The target is phosphoglycerate mutase from Alphaproteobacteria.

Target sequence: MKTLMLLRHAKSAWSNPALGDHDRPLNERGRKAADRMGRYMAEEGLTPDLVCSSTSARTRETWRRLSAAAGYDHEPRFERSLYLGEPRDYLQILHALPDRVGRVLMLGHSPGIETLARALTGDGDQADMVALAGSYPTGALTEIVFDDGWSGVQPGSGRLRRFVRPRLLD

Starting minibinder sequence: MKEKPIRVFLEGDQNGDPKKPYMFVISLIIDEETNEIIEARWEISSSKAKFSEEEIEKIIEKEAKKVAKKEGLKVKMRINKIKV

Folding the sequences together gives this model.
Amino acid sequence: MKTLMLLRHAKSAWSNPALGDHDRPLNERGRKAADRMGRYMAEEGLTPDLVCSSTSARTRETWRRLSAAAGYDHEPRFERSLYLGEPRDYLQILHALPDRVGRVLMLGHSPGIETLARALTGDGDQADMVALAGSYPTGALTEIVFDDGWSGVQPGSGRLRRFVRPRLLD
Amino acid sequence: MKEKPIRVFLEGDQNGDPKKPYMFVISLIIDEETNEIIEARWEISSSKAKFSEEEIEKIIEKEAKKVAKKEGLKVKMRINKIKV
């Protein structure tokens, strides 16, 4: 059984025109949401074996806040292809993962990350599946399980275990 | 109301061009009390492939009719783009 966790970076700041998109940091709401998601992951035992992240400032900062709050000290594998990546960019990484990796967390961006989450989930609790078909806010976490190895991951092959939105954790 | 989703996905390269990949995801929302497809929520993940609204609606209507025939449902739906 393989577990994929997808995390949309937390809310970013738009106020500094001197920064390119890649370098935009989180805003205060985003930092708080990342902290809360880290505490949630620790409480629920969602520790990944491997962390893959976009190279952007906002995904890096989301990881730094989340990992500090969770007590994680993983060094993420940074993948430039995940910066504004499309679903096939994520799948390319997933299909190449060694079998020893059981649980992977991938940090990325809208819209590719939520399109992938929706595409991969062929089954799950119906209310959660309907919610996943709605808004996918910053800081949202999706956990998807697959019965087969990473090379078998394809649209419809996963079961939705949870869809978590930071605002609803209080 | 008790809602059930059926997901339909379409994947490819627009006009066979590998520089225009797309993934088109349609979530058909079924009202289990009425056996109607009441909504199609759609999204496309693509930076370069482009579809007109008319093309999108035709694709969604075609896919909804296929599901409705298979599942014994009526199609009485609104088509909405999924909010980002």

All structures and outcomes described here are model predictions, not experimental measurements.

The first step evaluates Lys4 to Ile, in the binder's first strand, which is predicted to hurt binding. Lys4 rests against target Gln126. The variant cannot be placed reliably on the target, so its contacts offer no explanation. The starting design remains the parent sequence, the best so far and the basis for the next edit.

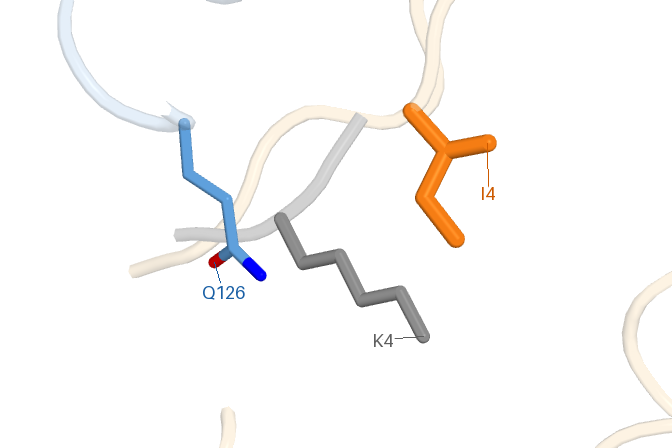
Lys4 to Ile near target Gln126, with the variant overlaid on the parent's pose, the old side chain in gray, the new one in orange and the target in blue. In every panel, a dashed line is a polar contact in that particular model; the description keeps to bonds found in a majority of the models.

The Pro5 to Ala variant's predicted affinity rises far above that of the parent sequence. Both residues lie against target Met129 and Val130, but alanine adds a backbone hydrogen bond to target Gln126. Proline lacks an amide hydrogen, so freeing the backbone of this strand plausibly explains the gain. Elsewhere, binder Arg41 and Ile82 gain contacts with target Ala133, while binder Ser47 loses its hydrogen bonds to target Glu86. Ala5 is carried forward.

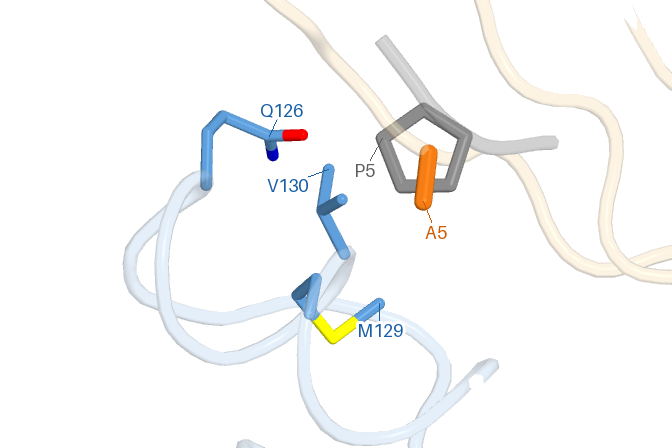
Pro5 to Ala, with target Gln126, Met129 and Val130.

With Ala5 to Val, computed affinity for the target is maintained. Valine keeps the same backbone bond and packing, suggesting room for a small branched side chain. Binder Arg7 shifts a hydrogen bond from the backbone of target Arg118 to that of Thr121. The parent sequence keeps alanine.

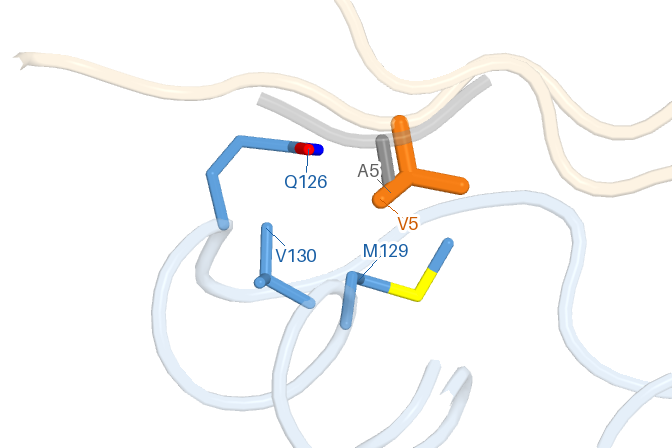
Ala5 to Val, with target Gln126, Met129 and Val130.

The next step evaluates Lys4 to Glu, which greatly hurts predicted binding. Glutamate still touches target Gln126, but binder Arg41 loses its bond to the backbone of target Ala133, and binder Ile82 leaves target Arg118 and Ala133. As both neutral and acidic replacements fare worse, the positive charge may matter, although lysine forms no modelled salt bridge. Lys4 stays.

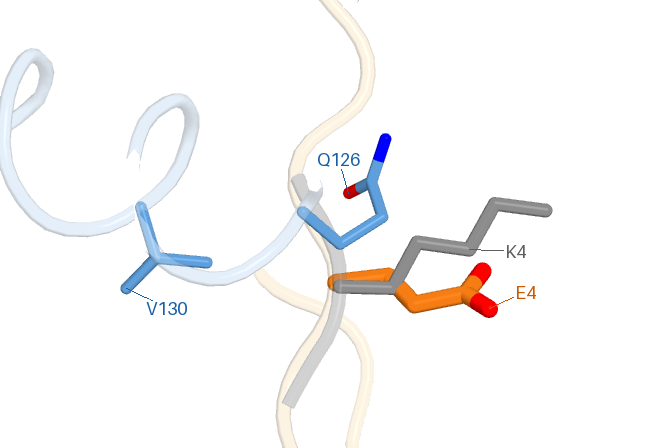
Lys4 to Glu, with target Gln126 and Val130.

The Ser45 to Tyr variant's expected affinity sinks below that of the parent sequence. In the binder's third strand, serine touches target Pro87, whereas tyrosine also reaches Glu86, Pro111, Gly112 and Thr115. The bond from binder Arg41 to target Ala133 is lost, so the bulky ring may gain local contact at the expense of the fit elsewhere. Ser45 is retained.

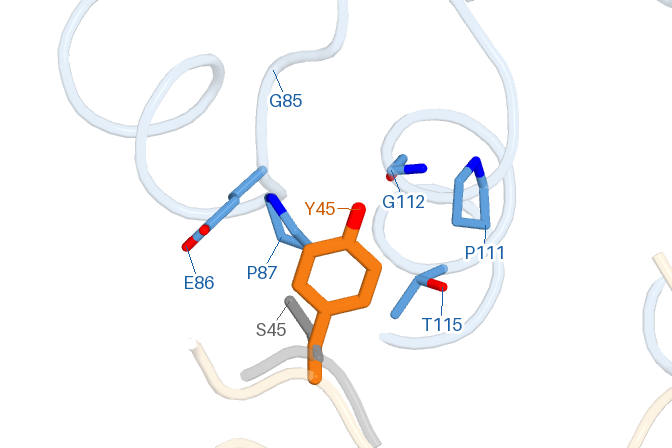
Ser45 to Tyr, with target Glu86, Pro87, Pro111, Gly112 and Thr115.

With Val84 to His, at the binder's C-terminus, predicted affinity increases. Valine contacts only target Pro111. Histidine keeps that contact and also lies against target Glu114, forming a hydrogen bond with it, while binder Ile82 loses touch with target Ala133. A polar side chain seems better suited than a hydrophobic one to this spot beside a carboxylate. His84 joins the parent sequence.

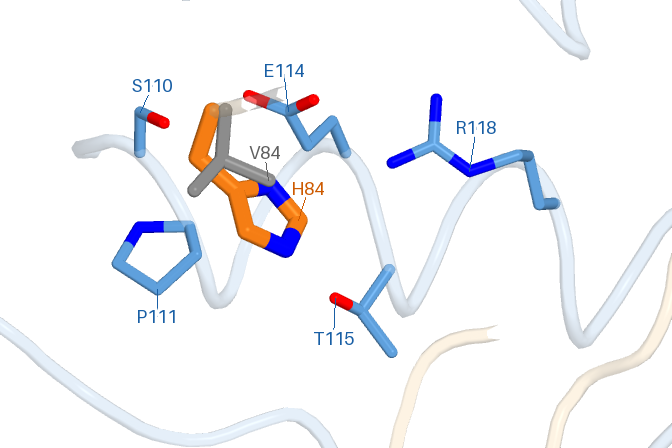
Val84 to His, with target Ser110, Pro111, Glu114, Thr115 and Arg118.

Binding is next modelled for Ala5 to Trp, which hurts it severely. Tryptophan still meets target Met129 and Val130, but the backbone bond to Gln126 disappears, and binder Arg7 no longer rests on target Met129. The indole probably pushes the strand away from the target helix. This fits the whole series, since alanine and valine make the backbone bond and proline and tryptophan do not. Ala5 stays.

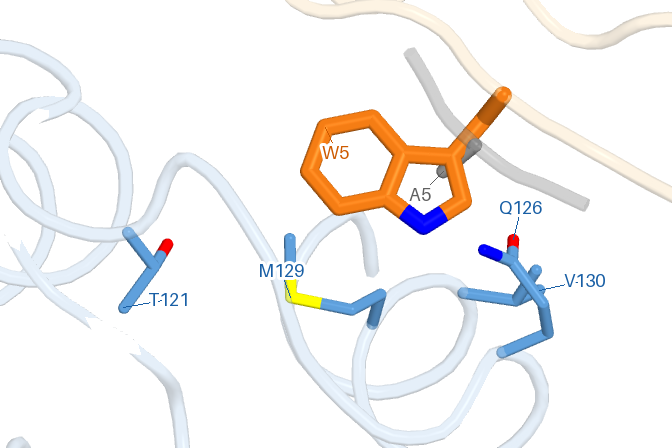
Ala5 to Trp, with target Thr121, Gln126, Met129 and Val130.

The Arg7 to Phe variant's computed affinity rises above that of the parent sequence. From the first strand, arginine lies along target Arg118 and Met129 and hydrogen-bonds to their backbones and to Thr121. Phenylalanine gives up those bonds and nestles among target Arg118, Thr121, Met129, Leu132 and Ala133, which suggests that this patch rewards nonpolar packing. Binder Glu3 also gains contact with target Val130, while binder Phe9 and Arg41 lose packing against target Gly156 and Ala133, respectively. Phe7 is carried forward.

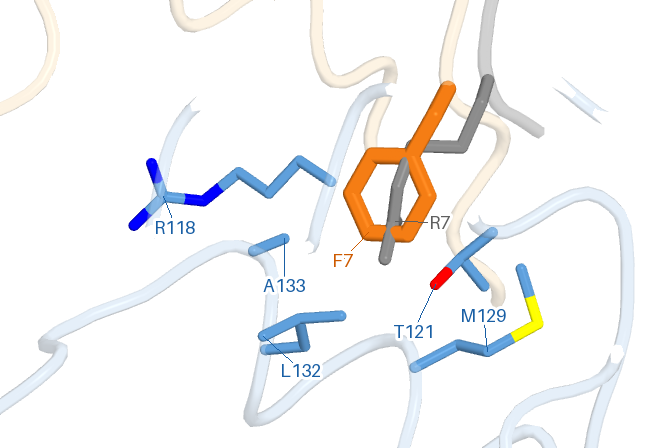
Arg7 to Phe, with target Arg118, Thr121, Met129, Leu132 and Ala133.

With His84 to Thr, predicted affinity is maintained. Threonine only grazes target Arg8, Ser110, Pro111 and Glu114, and lacks histidine's hydrogen bond to Glu114. That bond therefore appears dispensable, and the advantage over valine may come from polarity more generally. The parent sequence keeps His84.

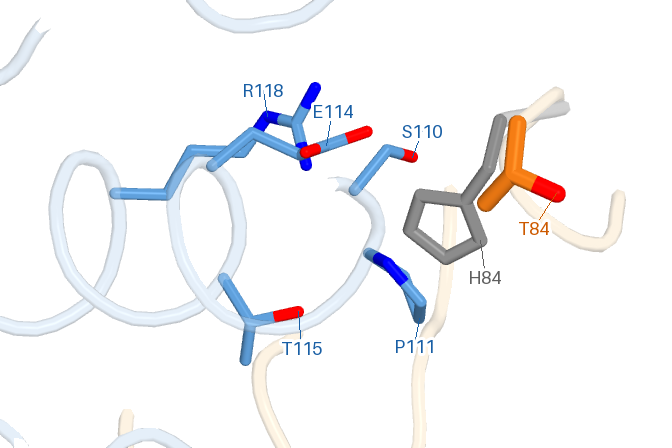
His84 to Thr, with target Ser110, Pro111, Glu114, Thr115 and Arg118.

The following step evaluates Glu11 to Gln, which neither helps nor hurts predicted binding. This first-strand position is peripheral, with glutamate brushing target Arg88 and glutamine brushing target Pro155. Removing the charge has little apparent effect, even though binder Phe9 loses contact with target Ala119. The edit is not kept.

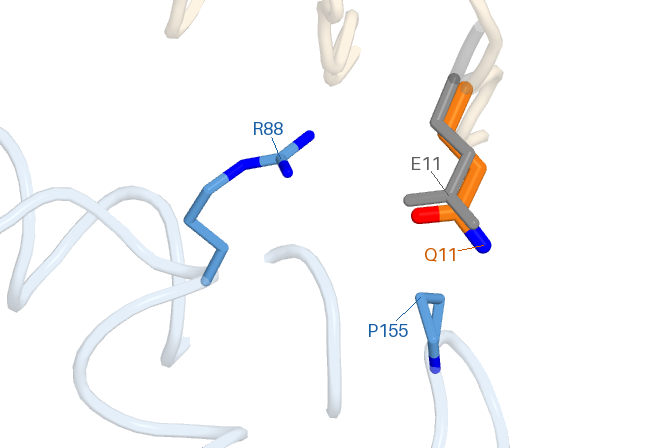
Glu11 to Gln, with target Arg88 and Pro155.

The Phe7 to Asn variant's modelled affinity falls below that of the parent sequence. Asparagine hydrogen-bonds to the backbones of target Arg118 and Thr121, and binder Ser27 gains contact with target Ala133, but the ring's packing is gone. As with arginine, polar bonds seem a poor substitute for covering this patch. Phe7 is retained.

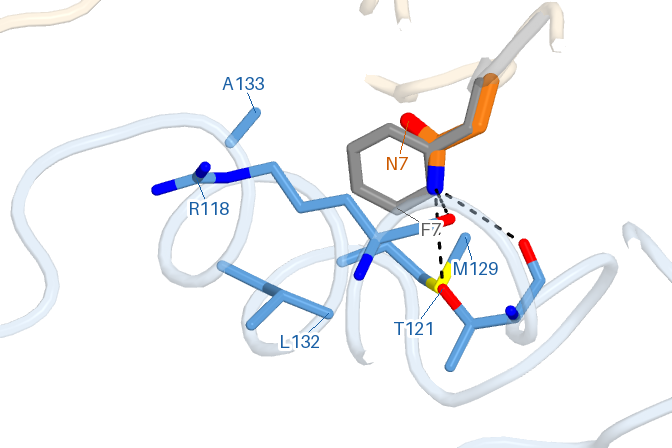
Phe7 to Asn, with target Arg118, Thr121, Met129, Leu132 and Ala133.

With Ser27 to Asp, in the second strand, expected affinity decreases sharply. Serine hardly reaches target Arg118 and Ala133, whereas aspartate forms a salt bridge with the former and presses against the latter. Binder His84 gains a hydrogen bond to target Ser110, but binder Glu43 and Ile82 both lose their packing against target Arg118. The new charge may draw that arginine out of a favorable arrangement, or be costly to bury. Ser27 stays.

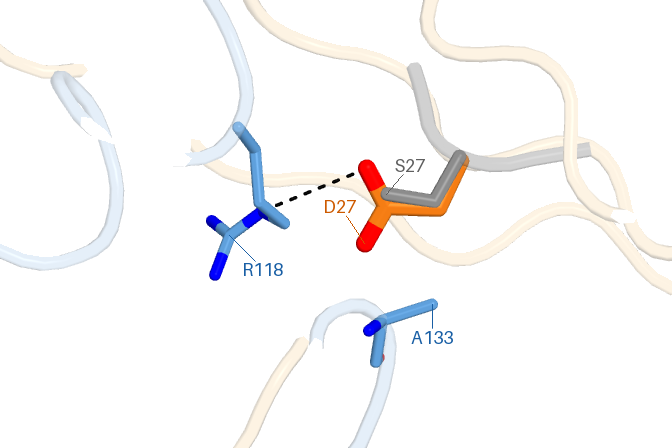
Ser27 to Asp, with target Arg118 and Ala133.

Binding is then computed for Glu43 to Tyr, which weakens it. This third-strand glutamate sits against target Thr115 and Arg118, with a hydrogen bond to the threonine and a salt bridge to the arginine. Tyrosine touches only target Pro111. Binder Val25 gains contact with target Thr115, but binder Ile82 leaves target Arg118 and binder His84 loses its bond to target Glu114. The carboxylate appears the better match for this polar part of the helix, and Glu43 is retained.

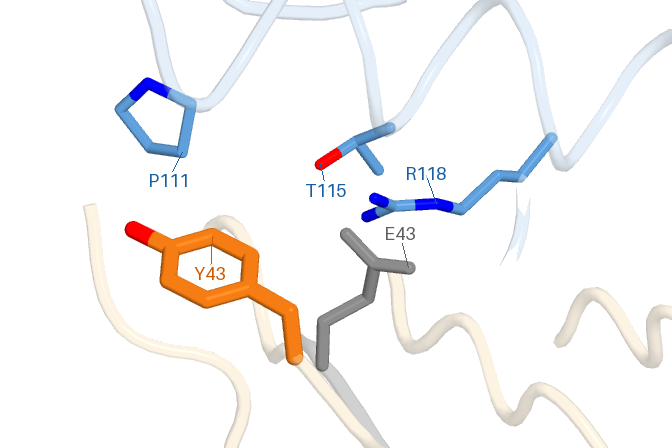
Glu43 to Tyr, with target Pro111, Thr115 and Arg118.

The Ile29 to Leu variant's predicted affinity stays level with that of the parent sequence. Either isomer only skims target Ala133 from the second strand, and an added contact between binder Ser27 and that alanine brings no evident benefit. Ile29 stays.

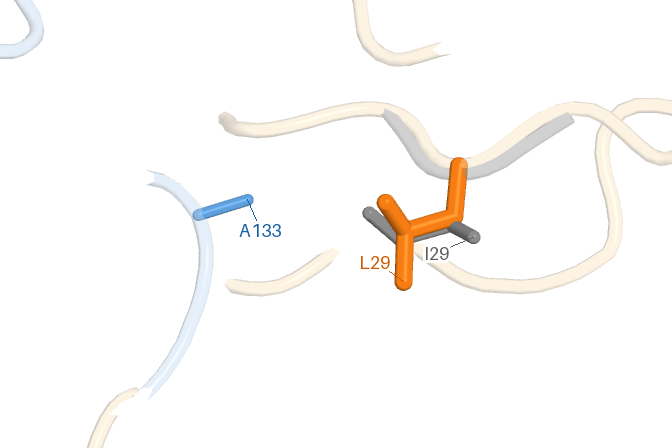
Ile29 to Leu, with target Ala133.

With Pro21 to Gln, also in the second strand, modelled affinity is maintained. Both residues lean on target Arg88, so this contact does not seem to require the proline ring. The parent sequence is unchanged.

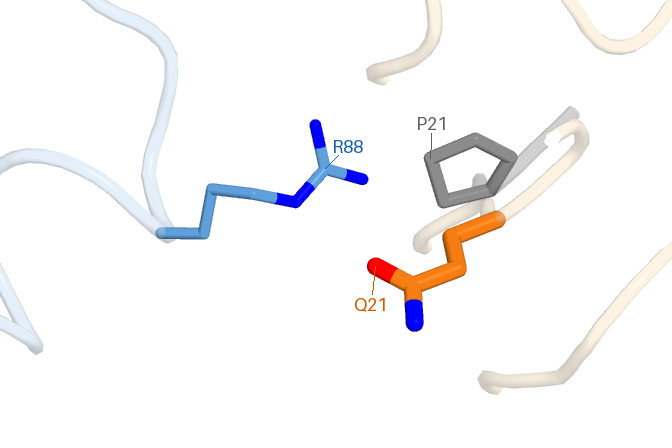
Pro21 to Gln, with target Arg88.

The next step evaluates Phe7 to Trp, which greatly hurts predicted binding. Tryptophan keeps contact with target Arg118, Met129 and Ala133 but misses Thr121 and Leu132. Binder Val25 separates from target Arg118 and binder Arg41 loses its bond to target Ala133, although binder Ser47 gains one to target Glu86. The larger ring probably cannot settle where phenylalanine does. Phe7 stays.

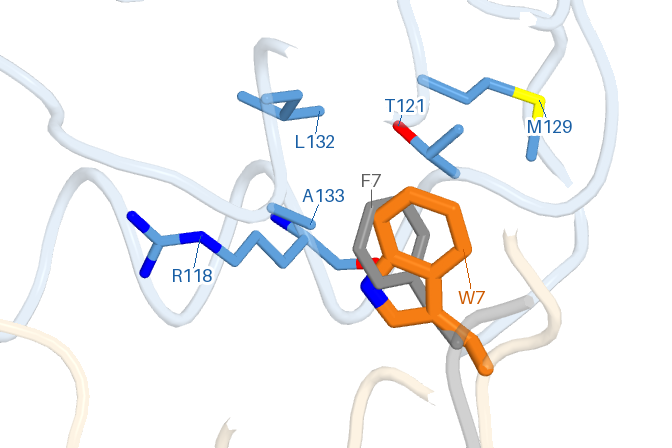
Phe7 to Trp, with target Arg118, Thr121, Met129, Leu132 and Ala133.

The Tyr22 to Phe variant's computed affinity stays level with that of the parent sequence. Tyrosine, in the second strand, makes a backbone hydrogen bond to target Arg88, while phenylalanine has only a glancing contact there. Neither that bond nor the hydroxyl appears to contribute much. The edit is not kept.

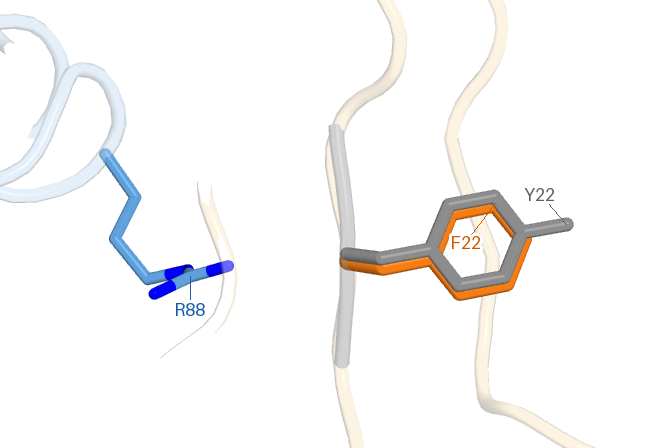
Tyr22 to Phe, with target Arg88.

The best design in the series combines Pro5 to Ala, Arg7 to Phe and Val84 to His. It is predicted to bind far better than the starting design, and its interface is modelled with confidence.

Final sequence: MKEKAIFVFLEGDQNGDPKKPYMFVISLIIDEETNEIIEARWEISSSKAKFSEEEIEKIIEKEAKKVAKKEGLKVKMRINKIKH

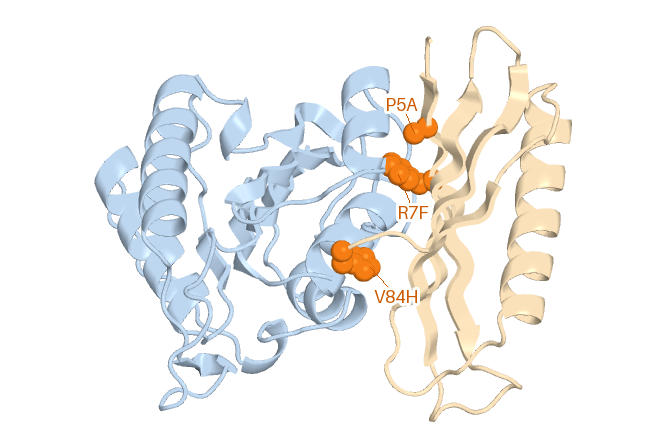
The final complex, with the target in pale blue, the binder in pale orange and the side chains that differ from the start as orange spheres.

Against this target, the predictions favor a binder whose strands lie closely over the largely helical surface from Pro111 to Ala133. Binder position 5 needs a small residue, alanine or valine, that meets target Met129 and Val130 while allowing a backbone bond to Gln126. Binder position 7 does best with phenylalanine, packed among target Arg118, Thr121, Met129, Leu132 and Ala133. Glutamate at binder position 43 complements target Thr115 and Arg118. Lysine is preferred at binder position 4, and a polar residue, histidine or threonine, at position 84. Binder positions 11, 21, 22 and 29 tolerate the replacements tried.

In the binder, the predictions disfavor proline at position 5, tryptophan at 5 or 7, arginine or asparagine at 7, isoleucine or glutamate at 4, aspartate at 27, and tyrosine at 43 or 45. Extra bulk or a new salt bridge is not expected to help where it unsettles the existing contacts around target Arg118 and Ala133.